Mutating an antibody against a cytochrome c oxidase subunit

The target is a cytochrome c oxidase subunit from Ditrysia.

Target sequence: MPEMIKSPADIKTAPFDPRFPNQNQTRYCYSSYLDFHRCQKVRGEKYEPCYYFQRCFKSLCPNEWVEKWDSQRAEGTFAGRI

Starting antibody Fv, with its heavy chain (HC) and light chain (LC) each numbered sequentially: VH: EVQLVESGGGLVQPGGSLRLSCAASGFTFSSYIMNWVRQAPGKGLEWVANIFKYGGLTYYVDSVRGRFTISRDNAKNSLYLQMNSLRAEDTAVYYCARQSLFPGEIPDDPDYYWGQGTLVTVSS VL: DIQMTQSPSTLSASVGDRVTITCRASQSIGDWLAWYQQKPRKAPKLLIYKASNLQSGVPSRFSGSGSGTEFTLTISSLQPDDFATYYCQQDGSITLTFGGGTKVEIK

Predicted starting complex, target first:
Amino acid sequence: MPEMIKSPADIKTAPFDPRFPNQNQTRYCYSSYLDFHRCQKVRGEKYEPCYYFQRCFKSLCPNEWVEKWDSQRAEGTFAGRI
Amino acid sequence: EVQLVESGGGLVQPGGSLRLSCAASGFTFSSYIMNWVRQAPGKGLEWVANIFKYGGLTYYVDSVRGRFTISRDNAKNSLYLQMNSLRAEDTAVYYCARQSLFPGEIPDDPDYYWGQGTLVTVSS
Amino acid sequence: DIQMTQSPSTLSASVGDRVTITCRASQSIGDWLAWYQQKPRKAPKLLIYKASNLQSGVPSRFSGSGSGTEFTLTISSLQPDDFATYYCQQDGSITLTFGGGTKVEIK
């Protein structure tokens, strides 16, 4: 464990921790986000069934979470396995 | 060890109903697309229906639409096929088949795994 | 729907023969094609996935090739255990479609 947190800026509470899903709705949100991106990687962007997963996460996930995860993927810092 | 065990087949008169079950074990059932595939005696394989992992997306071959309903219960690791308004042409061995959602990405996880089948006979 | 045309429907061969079975898709399916072997009163057994990948535990005399619309299954030297019916299957679309089957019989 790194050094104890020394300032308020070092304390971050994420609205969702993908390593520790705590609720069925939150777990479905995150799982369907992963499934969408993995599906596109494996099948390509034109494979229609991938977009079922997109509809799932858009209906289950707060927009702010999706925007954050999209940014993390673009930067290479996203924690989920895709 | 992966197992898929179909049950519920039997003899039924035309116009009757039958409910097939497929019990799954040895894998995370909720992570897979599940299929029913049938084979009439002496004939080839015919895909019947599928259901995606969350249960909200289903597809059917045209000859069974409106008569058959595929469903799954992820808590019970079970797949179902409700068959109504049965016809002689529905006589077949019915297989349940597990389909990998992301083929080739998990080592030693075959893209398709099949049960042993259950015989449905529709006859007067 | 994607139609799969499999040929020949029946093939007579002897032990040691090289056997080739073909499938043609009505539209491109990339490499999303599987090959199965089926013996009487048994479930189909997966041989080849993604057109050319040999499934674990399948003898190396089996091979697959092709992409797009034309695919082949080859048995380099037919063995007694290989007399069976073979099916191709596409999953490049939402639904699955099988070829009509090829019965490989002893000559």

All structures and changes in binding are computer predictions, not measurements.

1. Q: HC F102 lies against the target's D35, R38, C39 and V42, while HC E105 touches V42 and forms a salt bridge with R38. What does HC F102L/E105R do? A: By the model, this variant is far less likely to bind, and the starting antibody remains the working design. No reliable complex is predicted. Losing an aromatic ring and placing a positive charge near R38 could both contribute.

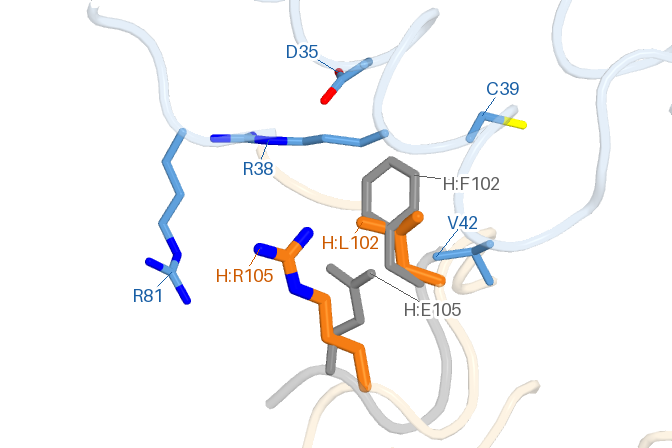
HC F102L/E105R with target D35, R38, C39 and V42; old side chains are gray, new ones orange and target residues blue. Only one of the repeated predictions is pictured each time, with dashes for its possible hydrogen bonds; the description keeps to bonds found in a majority of the models.

2. Q: What if HC E105, the partner of target R38, is changed alone, by E105K? A: Binding becomes less likely in the model, so the mutation is dropped. The lysine finds no lasting contact, the antibody shifts, and HC K53 stops packing against target D35. The charge reversal probably turns attraction to R38 into repulsion.

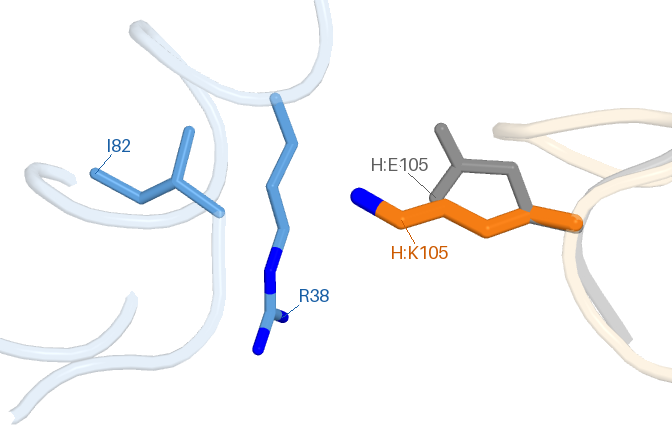
HC E105K with target R38 and I82, the earlier binder overlaid on the new pose.

3. Q: HC L101 rests against target F53. How does HC L101W fare? A: The model rates it much less likely to bind, and it is discarded. With no dependable pose to inspect, one can only infer that tryptophan is too bulky for the space beside F53.

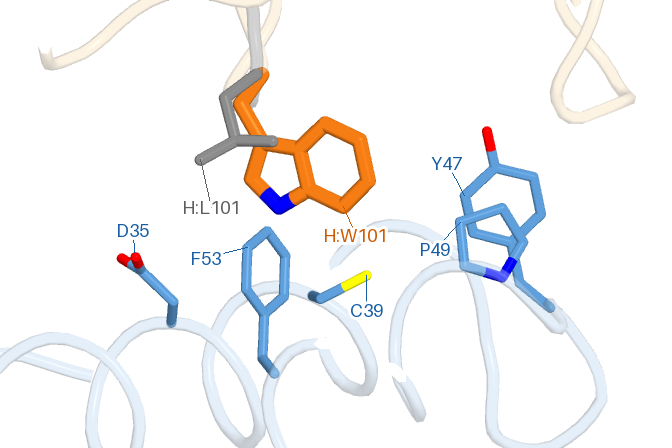
HC L101W overlaid on the earlier pose, with target D35, C39, Y47, P49 and F53.

4. Q: HC Y54 touches target Y28, S32, Y52 and F53 and hydrogen-bonds to S31 and D35. HC F102 covers target D35, R38, C39 and V42. What follows from HC Y54S/F102Y? A: The pair is less likely to bind, by the model, and is set aside. HC Y102 gains hydrogen bonds to D35, but HC S54 only hydrogen-bonds to target Y52, which loses its bond to the HC G56 backbone as the pose moves. Removing the well-connected ring at HC 54 probably costs more than the new hydroxyl at HC 102 returns.

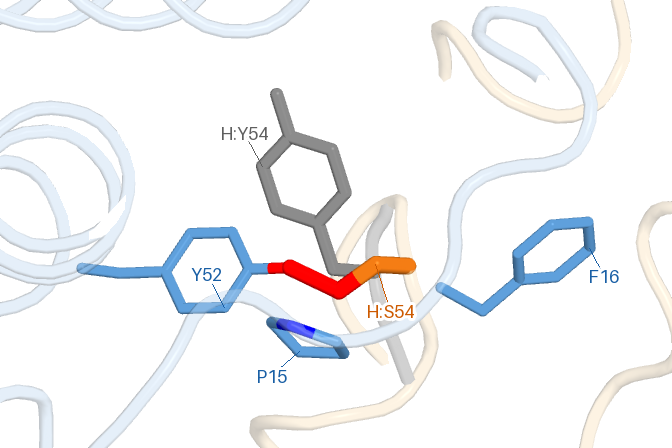
HC Y54S with target P15, F16 and Y52, the earlier binder overlaid on the new pose.

5. Q: HC L101 contacts target F53, and LC G92 grazes target R43. What about HC L101M/LC G92R? A: The predicted chance of binding hardly moves, and neither mutation is kept. Methionine still meets F53, the arginine only brushes R43 and Y47, and HC F102 loses touch with D35. A flexible hydrophobic chain seems a fair substitute for leucine.

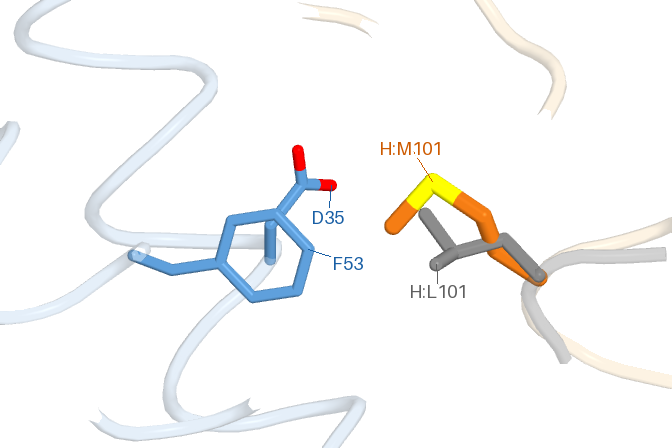
HC L101M with target D35 and F53.

6. Q: HC L57 leans on target Y52. What is the effect of HC L57P? A: This variant is more likely to bind, by the model, and becomes the working design. Proline touches both P49 and Y52 of the target. The pose adjusts, giving up the contacts of HC Y54 and G56 with target Y52 and of HC F102 with D35. The compact ring may fit this surface better while stiffening its own loop.

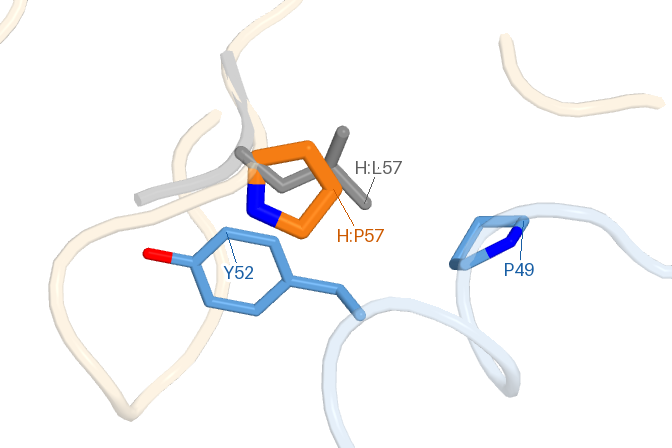
HC L57P with target P49 and Y52, the earlier binder overlaid on the new pose.

7. Q: HC Y54 now nestles among target Y28, S31, S32, D35 and F53, with hydrogen bonds to S31, S32 and D35. HC G55 skims target Y52. What happens with HC Y54S/G55I? A: The model finds binding less likely, so both are dropped. The antibody moves, and HC I55 meets target M4, I5 and P15, while the serine makes only faint contacts. HC K53 loses its salt bridge to D35 and approaches the like-charged R19. The tyrosine may have been anchoring this loop.

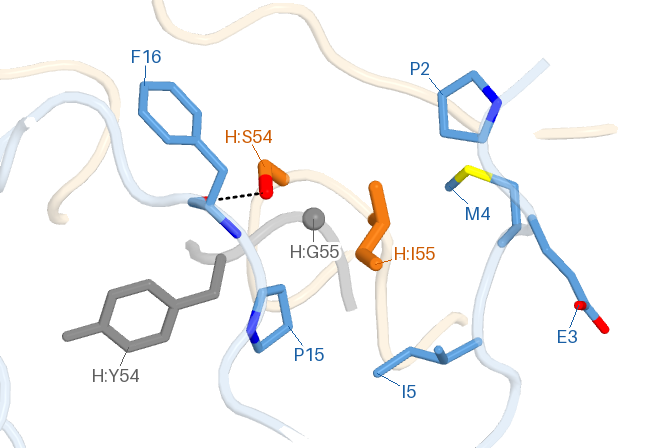
HC Y54S/G55I with target M4, I5, P15 and F16, the earlier binder overlaid on the new pose.

8. Q: HC F102 sits on target R38, C39 and V42, and LC W32 on V42 and R43. How does HC F102Y/LC W32I compare? A: It is more likely to bind, according to the model, and both mutations join the working design. The tyrosine keeps the ring contacts and hydrogen-bonds to the side chain and backbone of D35. The isoleucine scarcely reaches R43, but the backbones of HC S100 and L101 now hydrogen-bond to that arginine, and HC F52 meets target Y47. The hydroxyl may help, as may the room left by tryptophan, but their shares cannot be separated.

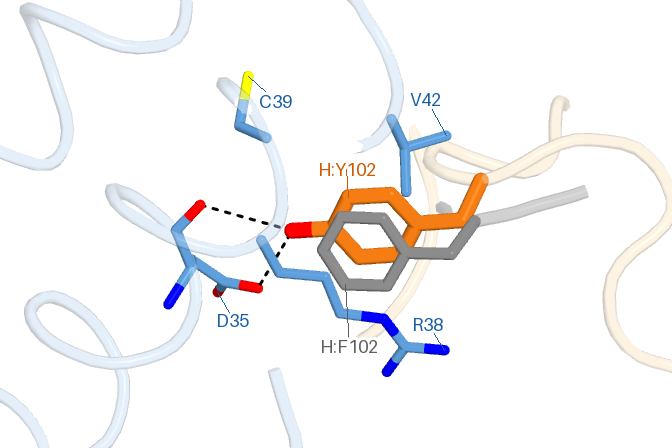
HC F102Y with target D35, R38, C39 and V42.

9. Q: HC F52 lies against target Y47 and P49. What does HC F52Y change? A: By the model, binding is about as likely as before, and the working design stands. The ring keeps its contacts and gains a hydrogen bond to Y47. That bond may only repay the cost of taking the hydroxyl out of water.

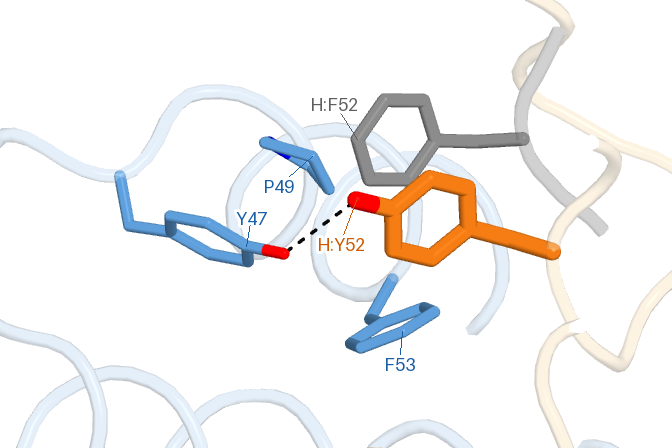
HC F52Y with target Y47, P49 and F53.

10. Q: With HC F52 still on target Y47 and P49, and HC G56 just reaching target Y52, what comes of HC F52L/G56A? A: The modelled likelihood of binding falls sharply, and the variant is rejected. Leucine holds P49 but not Y47, and alanine presses on target Y52. In the shifted pose, HC Y54 loses its packing with S32 and D35 and its bond to the S31 backbone. Either the missing ring or the added methyl could be unseating the loop.

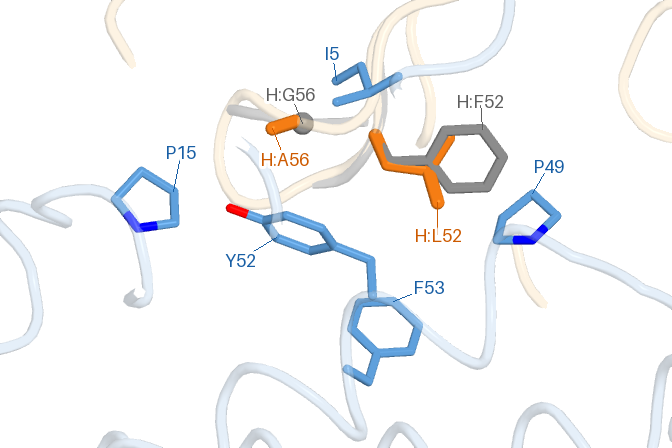
HC F52L/G56A with target P49, Y52 and F53, the earlier binder overlaid on the new pose.

11. Q: The HC S100 backbone bonds to target R43, while HC Y102 bonds to D35 and covers R38, C39 and V42. What does HC S100D/Y102K do? A: It is far less likely to bind, by the model, and is not kept. No trustworthy pose emerges. Lysine could pair with D35 in principle, but it lacks a flat ring and would lie near R38. The aspartate may also disturb the loop.

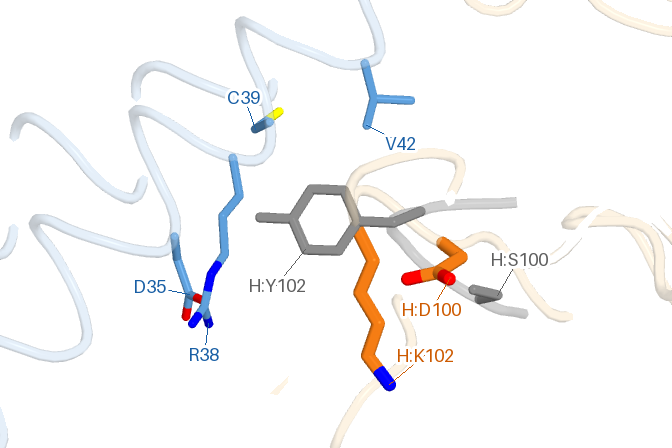
HC S100D/Y102K with target D35, R38, C39 and V42.

12. Q: HC E105 pairs with target R38, and LC S93 lightly touches R43 and Y47. How does HC E105D/LC S93T fare? A: The model sees essentially no difference, so the working design stays. Aspartate preserves the salt bridge, and threonine remains at the fringe. Together with variant 2, this suggests that charge matters more than length at HC 105.

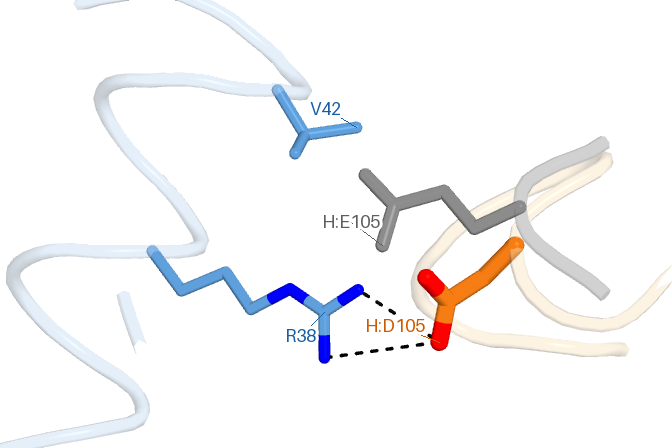
HC E105D with target R38 and V42.

13. Q: HC F52 contacts target Y47 and P49, and LC I94 contacts E48 and P49. What results from HC F52Y/LC I94P? A: Binding is more likely, by the model, and both mutations are carried forward. The tyrosine again hydrogen-bonds to Y47, while the proline settles against Y47 and P49. Since F52Y alone was neutral, the gain probably comes from the proline's fit or from the two together.

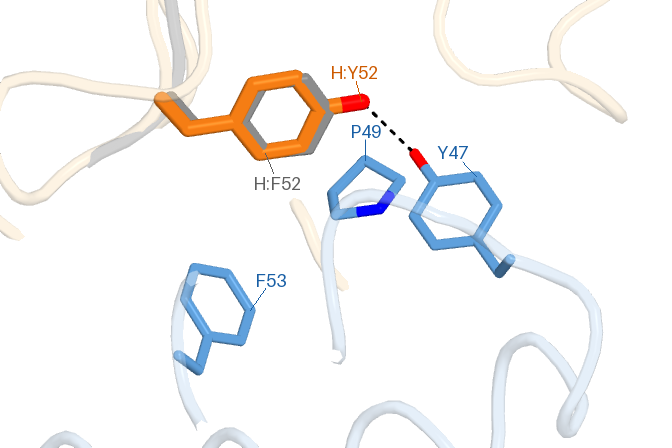
HC F52Y with target Y47, P49 and F53.

14. Q: HC Y54 fills a site formed by target Y28, S31, S32, D35, F53 and C56, and LC I32 grazes R43. What about HC Y54M/LC I32E? A: The model judges this variant much less likely to bind, and it is abandoned. Methionine retains only Y28, glutamate forms no salt bridge with R43, and HC Y52 stops packing against target Y47. Loss of the ring and its hydrogen bonds is the likelier cause, though the glutamate is not tested alone.

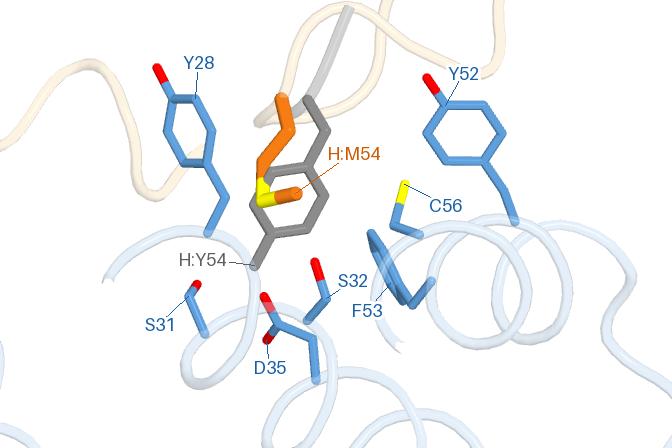
HC Y54M with target Y28, S31, S32, D35, F53 and C56.

15. Q: HC Y52 bonds to target Y47 and rests on it and P49. HC L101 touches F53 and bonds to R43 through its backbone. What is the effect of HC Y52H/L101N? A: Its modelled prospects of binding drop steeply, so neither mutation stays. The complex cannot be placed with confidence. Both new residues are more polar, which probably suits the hydrophobic patch around P49 and F53 poorly.

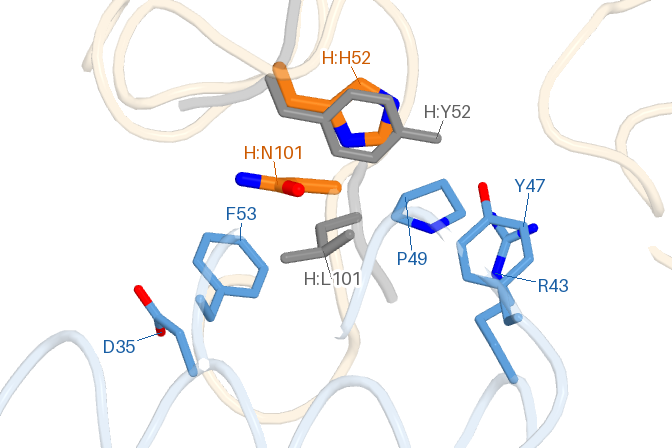
HC Y52H/L101N with target R43, Y47, P49 and F53.

16. Q: HC Y52 engages target Y47 and P49, while HC Q99 makes glancing contact with R43. What happens with HC Y52W/Q99P? A: By the model it is far less likely to bind, and the working design is retained. Tryptophan extends to C39 and F53 but loses the hydrogen bond to Y47, and proline has no stable contact. The pose shifts, HC S100 and L101 release R43, and L101 leaves F53. The larger ring may crowd out L101, or proline may distort its loop.

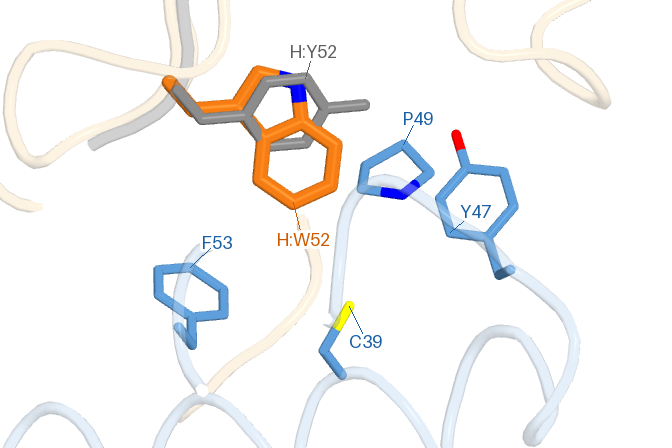
HC Y52W with target C39, Y47, P49 and F53.

17. Q: HC Y59 hydrogen-bonds to target E48 and lies against P49. What does HC Y59L do? A: It leaves the antibody less likely to bind in the model and is dropped. Leucine keeps neither contact, although HC K53 newly touches target F53. It probably lacks the reach, and certainly the hydroxyl, to replace tyrosine.

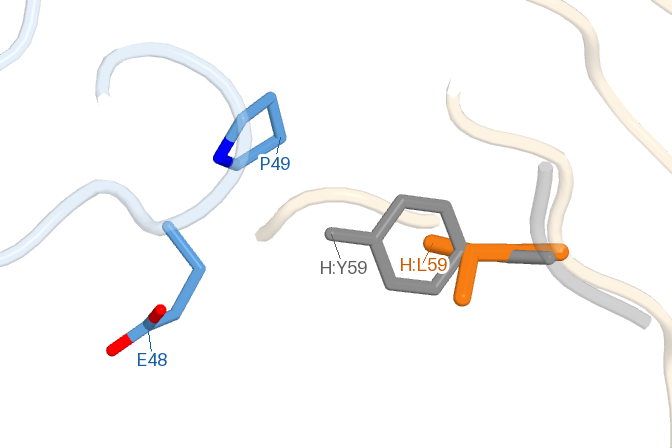
HC Y59L with target E48 and P49.

The best design is variant 13, which carries HC F52Y/L57P/F102Y and LC W32I/I94P. By the model, it is far more likely to bind than the starting antibody, and its interface is predicted with confidence.

Final sequence: VH: EVQLVESGGGLVQPGGSLRLSCAASGFTFSSYIMNWVRQAPGKGLEWVANIYKYGGPTYYVDSVRGRFTISRDNAKNSLYLQMNSLRAEDTAVYYCARQSLYPGEIPDDPDYYWGQGTLVTVSS VL: DIQMTQSPSTLSASVGDRVTITCRASQSIGDILAWYQQKPRKAPKLLIYKASNLQSGVPSRFSGSGSGTEFTLTISSLQPDDFATYYCQQDGSPTLTFGGGTKVEIK

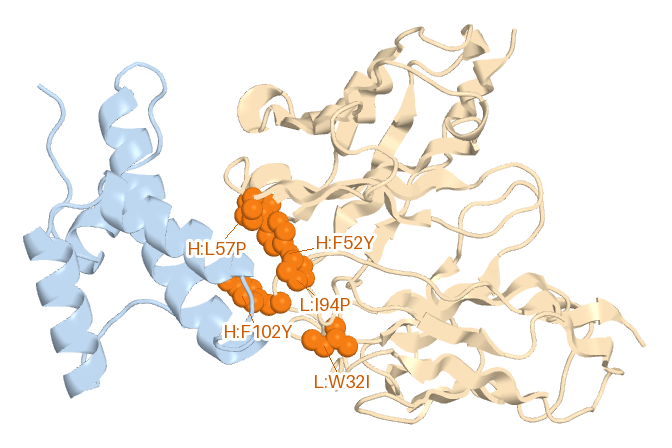
The final complex, with the target pale blue, the binder pale orange and side chains that differ from the start as orange spheres.

Against this target, the predictions favor tyrosines that both pack and hydrogen-bond: HC Y54 in the site around target S31, S32 and D35, HC Y102 across D35, R38, C39 and V42, and HC Y59 at E48 and P49. The target's Y47, P49 and Y52 patch suits phenylalanine or tyrosine at HC 52, flanked by prolines at HC 57 and LC 94. Target F53 takes a medium hydrophobic residue at HC 101, leucine or methionine.

The favored design also matches charges, with HC K53 at target D35, an acid at HC 105 facing R38, and LC D91 at R43, which the HC 100 and 101 backbone also holds. The predictions argue against a positive charge facing R38, tryptophan at HC 101 and removing the tyrosine at HC 59. Though the evidence comes from paired mutations, they also discourage non-aromatic residues at HC 54 and 102, a polar residue at HC 101, and leucine, histidine or tryptophan at HC 52.